Biochemist: The target is a gamma-glutamylcyclotransferase AIG2-like domain-containing protein from Halobacteria: MDVFVYGTLTEPERVAGVLDSYVYVGPATLFGLHLVEGQYPTLAPRGETAGRLLRTEELDALDAYERVGEGLYRRVAIPLEAPDGHPDEAAVYVGDPDRLDADATWPDAGDGGDRDDAGGDRGSDEYGFADRVDSYLEREAVRVRLTP

The starting design is a 73-residue minibinder: SNMVDVHFKGKNPVSITVEYETLMLILRGLLDGEPLPPGFSPETIELARRALRNRKLRRILVSMYEEWKRAQQ

A model of the two together, with the target as the first chain:
Amino acid sequence: MDVFVYGTLTEPERVAGVLDSYVYVGPATLFGLHLVEGQYPTLAPRGETAGRLLRTEELDALDAYERVGEGLYRRVAIPLEAPDGHPDEAAVYVGDPDRLDADATWPDAGDGGDRDDAGGDRGSDEYGFADRVDSYLEREAVRVRLTP
Amino acid sequence: SNMVDVHFKGKNPVSITVEYETLMLILRGLLDGEPLPPGFSPETIELARRALRNRKLRRILVSMYEEWKRAQQ
Repeated sequence: MDVFVYGTLTEPERVAGVLDSYVYVGPATLFGLHLVEGQYPTLAPRGETAGRLLRTEELDALDAYERVGEGLYRRVAIPLEAPDGHPDEAAVYVGDPDRLDADATWPDAGDGGDRDDAGGDRGSDEYGFADRVDSYLEREAVRVRLTP
Repeated sequence: SNMVDVHFKGKNPVSITVEYETLMLILRGLLDGEPLPPGFSPETIELARRALRNRKLRRILVSMYEEWKRAQQ
């Protein structure tokens, strides 16, 4: 599985503490999300982020490191633009800004502002971080491109 | 033309930094019996052999090689 990394996992000593085996495939750019700082780095809507593409089979180790089970980061699949011979998608870890004290605002998942028959301002306040991220990714052309 | 880094830590560690195309040509030689590319150090070729004996690295490298091989056709 290919993983786009942009924070501490771009550092070889850090990755060596998490993974037994891996390949850094090359530098990459994530379009449609930009880097924000917090307790640990995360991403926010719009812009772009420079990073690296990492290949590993040890996704369980990465999920544990990113505390996915606790909701600290969410692993999402993003379309990968790369030469033939690469997977169609790369995983990206997106951190919850509230948990990380990061300055990121994710738009409401069910933004139907011009559909007024819903009566549904309660829906917008009920969307959690994961739903907001998923909705943004469905609406926006977020992608990872391996640097030529 | 991208440099790739291949790593395994633990018993019999592996660390290789090489151009992607160069690595694929080495793997073609080691996996499919084609002649090895001229001019590569014997140390790099031996590290690639060690990487292929590691179960986890082998799965990664074979996957990369098969994807690359399909792209050549």

How does it sit?

Structural biologist: Every structure and outcome here is computed, not measured. The binder's first strand pairs with the target strand carrying Tyr22 and Tyr24, while its third helix lies across target Ser21, Val23 and Arg55.

Biochemist: Is the binder's Met64→Arg variant poorer than the start?

Structural biologist: Yes, it is predicted to be far poorer. Met64, on the third helix, rests against target Val23 and Arg55, whereas the variant finds no reliable placement. A positive charge probably suits neither neighbour.

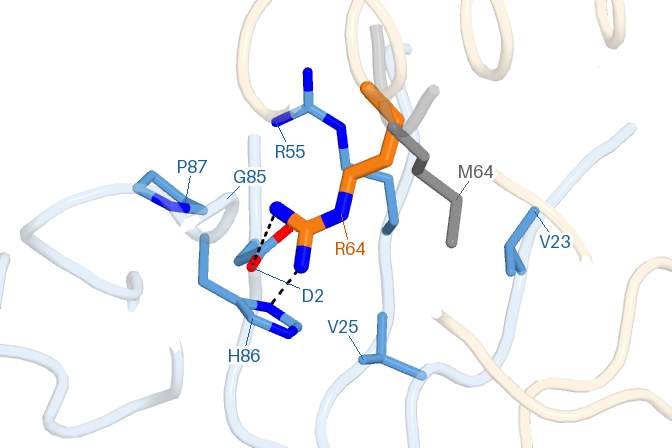
Met64→Arg, with the old side chain gray, the new one orange, and target residues including Val23 and Arg55 blue. Only one of the repeated predictions is pictured each time, with dashes for its possible hydrogen bonds; the description keeps to bonds found in a majority of the models.

Biochemist: After Ala71→Ile, does it bind more or less avidly?

Structural biologist: Apparently neither; predicted binding looks unchanged. This helix-end position trades contact with target Asp84 for a brush with Pro83. Alanine stays.

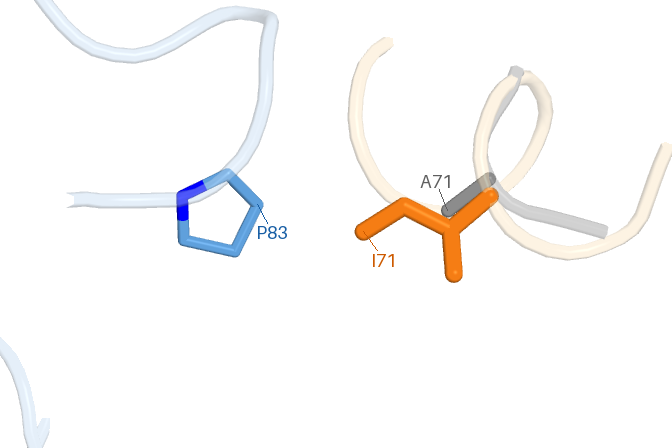
Ala71→Ile near target Pro83, with the old binder laid onto the new pose.

Biochemist: Does Asp5→Glu show enhanced affinity?

Structural biologist: Yes, predicted affinity rises, making this the running best. Both strand residues pair with target Tyr24 and form a salt bridge to Arg52. The longer side chain may reach more comfortably, though contacts also shift elsewhere, with binder Lys56 gaining target Glu58.

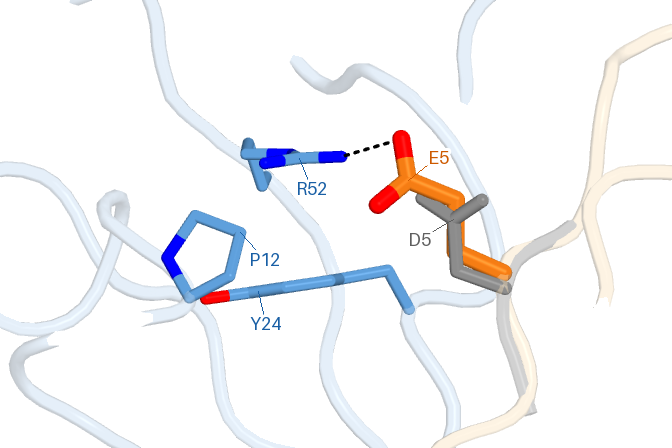
Asp5→Glu beside target Pro12, Tyr24 and Arg52.

Biochemist: True or false: Lys9→Arg + Glu67→Val binds less tightly than the running best.

Structural biologist: True, as modelled. In the loop, Arg9 adds a salt bridge to target Asp20, while binder Lys56 loses its own. On the helix, Val67 touches target Gly85 and His86 but gives up the bridge to Arg55. Neither edit can be blamed alone.

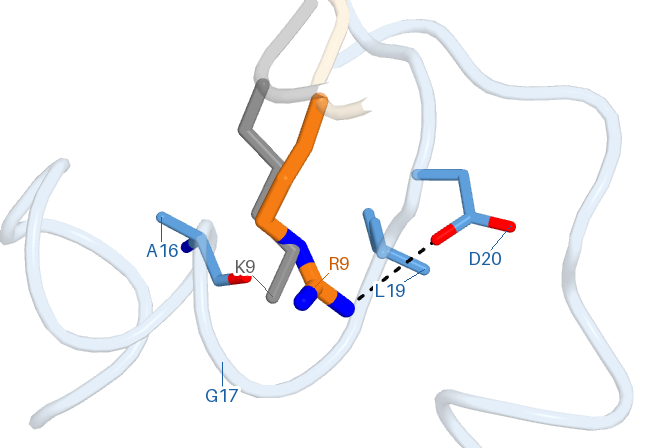
Lys9→Arg beside target Ala16 and Asp20.

Biochemist: Would you call Glu5→Met + Trp68→Tyr stronger or weaker?

Structural biologist: Weaker, by prediction. Met5 keeps the strand pairing and reaches target Pro12, but has no charge for Arg52. On the helix, Tyr68 loses a faint contact with target Gly85. The missing salt bridge is a plausible cause.

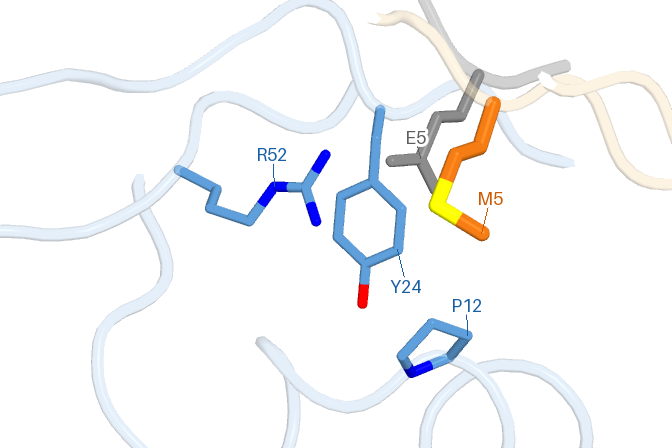
Glu5→Met beside target Pro12, Tyr24 and Arg52.

Biochemist: Is Met64→Gln a poorer binder?

Structural biologist: Yes, far poorer in the prediction, with no dependable pose. Glutamine is about methionine's size but polar, which suggests that the spot by target Val23 needs a hydrophobic side chain.

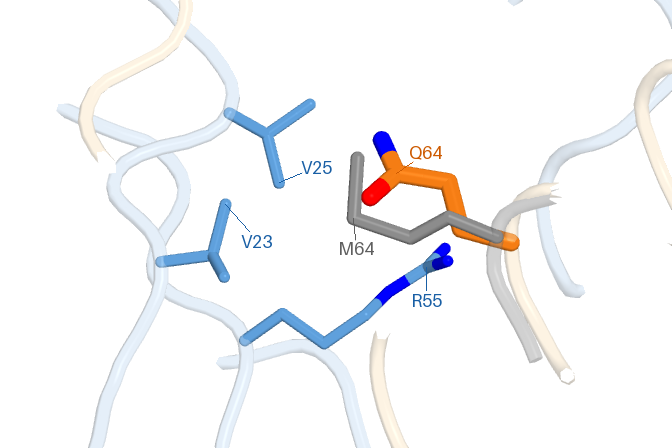
Met64→Gln with target Val23, Val25 and Arg55.

Biochemist: After Asn2→Asp, is binding more or less avid?

Structural biologist: Neither, the prediction suggests, so asparagine stays. Its hydrogen bond to the backbone of target Val25 gives way to glancing contacts with Thr147 and Pro148, so that bond seems dispensable.

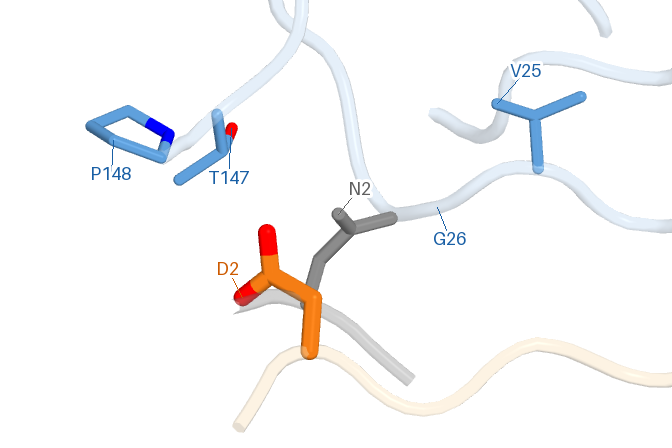
Asn2→Asp near target Val25, Thr147 and Pro148.

Biochemist: Does Glu5→Val + Lys56→Tyr enhance affinity?

Structural biologist: No, computed affinity is diminished. Val5 keeps the strand pairing but loses target Arg52. On the third helix, Tyr56 only grazes target Ser21, where lysine bridged Asp20 and Glu58. Either loss of charge could matter.

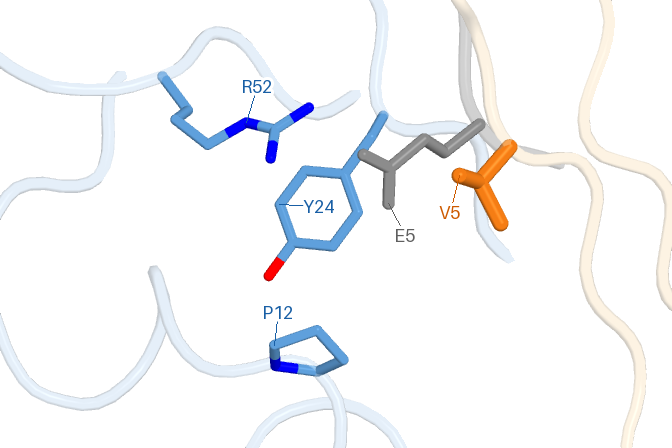
Glu5→Val beside target Pro12, Tyr24 and Arg52.

Biochemist: True or false: Lys56→Arg binds less tightly.

Structural biologist: False; predicted binding is roughly equal. Arginine keeps the salt bridges to target Asp20 and Glu58, so either positive residue seems to serve. Lysine stays.

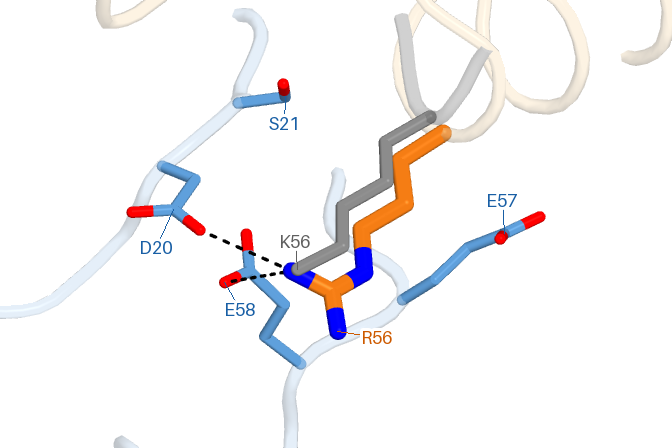
Lys56→Arg near target Asp20 and Glu58.

Biochemist: Would Leu57→Ser make a stronger or weaker binder?

Structural biologist: Much stronger, as predicted, and it becomes the running best. Leucine leans on target Ser21, whereas serine hydrogen-bonds to it through the backbone. Binder His7 and Ile60 also gain contacts with target Tyr22. Perhaps the smaller residue lets the helix settle closer.

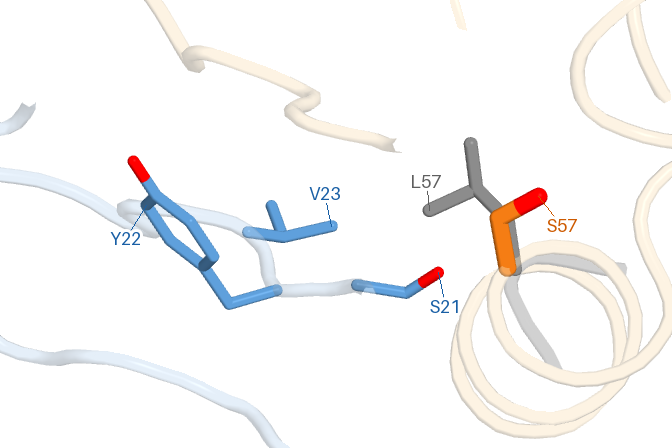
Leu57→Ser beside target Ser21, Tyr22 and Val23.

Biochemist: Is Lys56→Asn + Ile60→Gln poorer than that?

Structural biologist: Yes, it is predicted to be far poorer and has no trustworthy pose. Lys56 pairs with target Asp20 and Glu58, and Ile60, a helical turn away, covers target Ser21, Tyr22, Val23, Arg55 and Thr56. Charge and hydrophobic packing are changed together, so their shares are unknown.

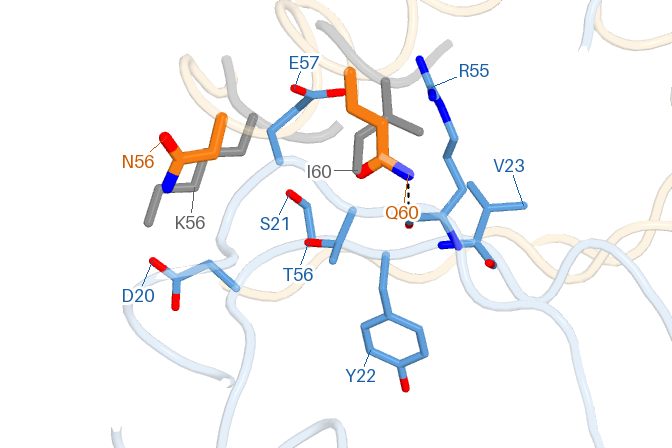
Lys56→Asn + Ile60→Gln with target Asp20, Val23 and Arg55.

Biochemist: After Ser57→Ala, does it bind more or less avidly?

Structural biologist: Less avidly, it seems from the prediction. The backbone hydrogen bond to target Ser21 survives, so the contacts don't explain the drop. Smallness alone appears insufficient, and the hydroxyl may help.

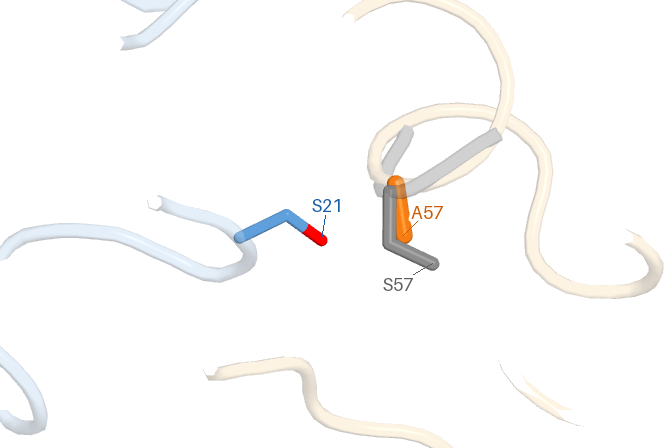
Ser57→Ala beside target Ser21.

Biochemist: Does Glu67→Leu show enhanced affinity?

Structural biologist: No, predicted affinity is comparable, and glutamate stays. Leucine loses the salt bridge to target Arg55 but nestles against the target's Gly85, His86 and Pro87 loop, which may compensate.

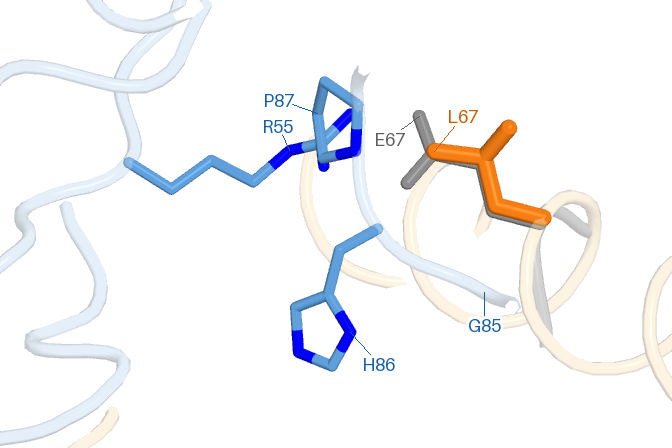
Glu67→Leu near target Arg55, Gly85, His86 and Pro87.

Biochemist: True or false: Glu5→Asp + Phe8→Asp binds less tightly.

Structural biologist: True, far less tightly as modelled. Asp5 keeps its contacts but undoes an earlier gain. Along the strand, Asp8 hydrogen-bonds to target Ser21, while binder His7 and Asn54 lose hydrogen bonds. Repulsion from target Asp20 may contribute, though this trial doesn't isolate it.

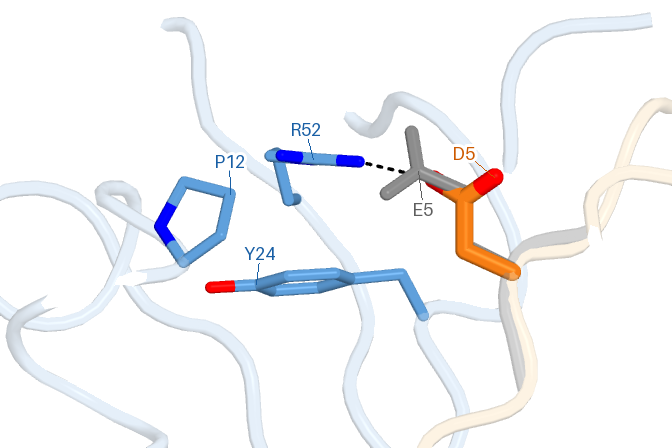
Glu5→Asp beside target Pro12, Tyr24 and Arg52.

Biochemist: Would you call Met64→Trp stronger or weaker?

Structural biologist: Far weaker, by prediction. Tryptophan retains target Val23 and Arg55 and adds Val25, Gly85 and His86, but binder His7 and Tyr20 lose contacts. Its bulk may unsettle the surrounding interface.

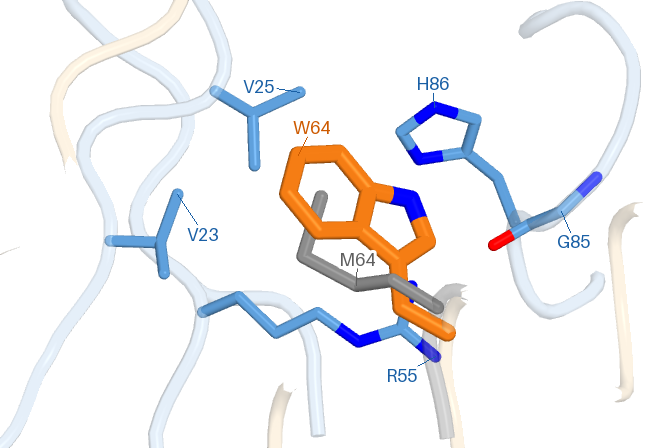
Met64→Trp among target Val23, Val25, Arg55, Gly85 and His86.

Biochemist: Is Met3→Phe a poorer binder?

Structural biologist: Yes, poorer in the prediction. Both strand residues only skim target Tyr24, Val25 and Gly26. Binder His7 loses a hydrogen bond to target Tyr22, but the local contacts offer no clear explanation.

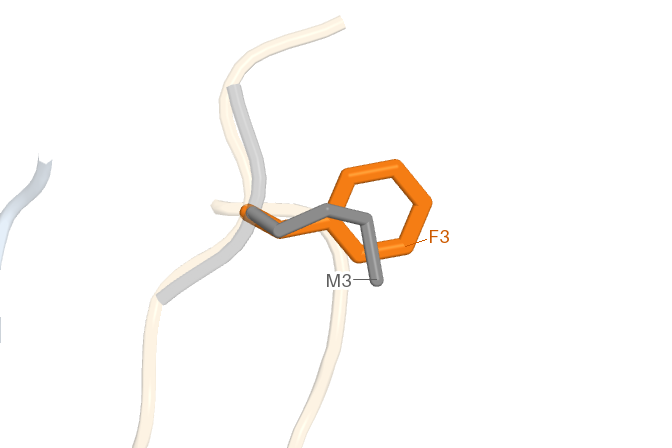
Met3→Phe, with no target residue close enough to be drawn.

Biochemist: After Phe8→Gln, is binding more or less avid?

Structural biologist: More avid, the prediction suggests, giving a new running best. Both residues make only marginal contact with target Asp20 and Ser21, but binder Ser57 gains another hydrogen bond to that serine. A neutral polar residue may suit this edge better than a ring or an acid.

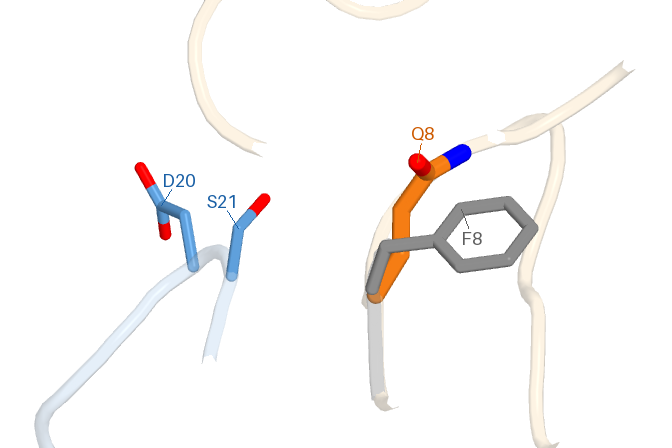
Phe8→Gln near target Asp20 and Ser21.

Biochemist: Does Trp68→Tyr alone enhance affinity?

Structural biologist: No, computed affinity is comparable, so tryptophan stays. Losing its faint contact with target Gly85 seems harmless, which points to Glu5→Met as the likelier cost in their earlier pairing.

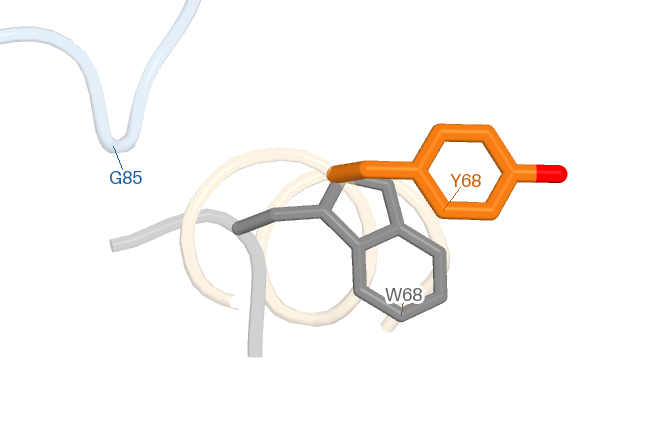
Trp68→Tyr near target Gly85.

Biochemist: True or false: His7→Tyr + Phe40→Val binds less tightly.

Structural biologist: False; it is predicted to bind more tightly, and both edits are kept. Tyr7 preserves the strand pairing and contacts with target Tyr22 and Tyr24, and its larger ring reaches Pro12. Binder position 40, in a loop, has no lasting target contact either way. The extra packing may help, but neither edit is tested alone.

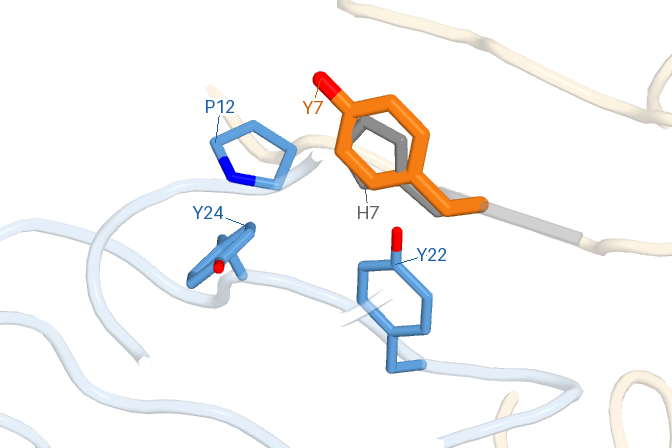
His7→Tyr beside target Pro12, Tyr22 and Tyr24.

Biochemist: Which design ranks best overall?

Structural biologist: The one carrying Asp5→Glu + His7→Tyr + Phe8→Gln + Phe40→Val + Leu57→Ser, with a confidently modelled interface and far better predicted binding than the start: SNMVEVYQKGKNPVSITVEYETLMLILRGLLDGEPLPPGVSPETIELARRALRNRKSRRILVSMYEEWKRAQQ

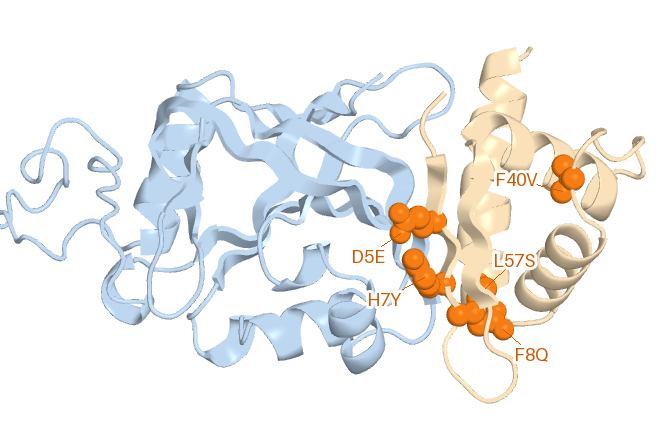
The final complex, with the target pale blue, the binder pale orange, and side chains that differ from the start as orange spheres.

Biochemist: So what does this target want from a binder?

Structural biologist: The predictions favor a strand paired with target Tyr22 and Tyr24, with glutamate at binder position 5 to meet target Arg52 and neutral, polar glutamine at binder position 8. Tyrosine at 7 is favored too, at least together with valine at 40.

On the binder's helix, they favor serine at 57 beside target Ser21 and methionine at 64 against target Val23 and Arg55. Paired edits also suggest keeping a positive charge at 56 and hydrophobic isoleucine at 60. Binder positions 2, 67, 68 and 71 tolerate the single edits tried.

They disfavor charged, polar or oversized replacements at 64, leucine or alanine at 57, phenylalanine at 3 and, less certainly, an uncharged residue at 5 or an acid at 8.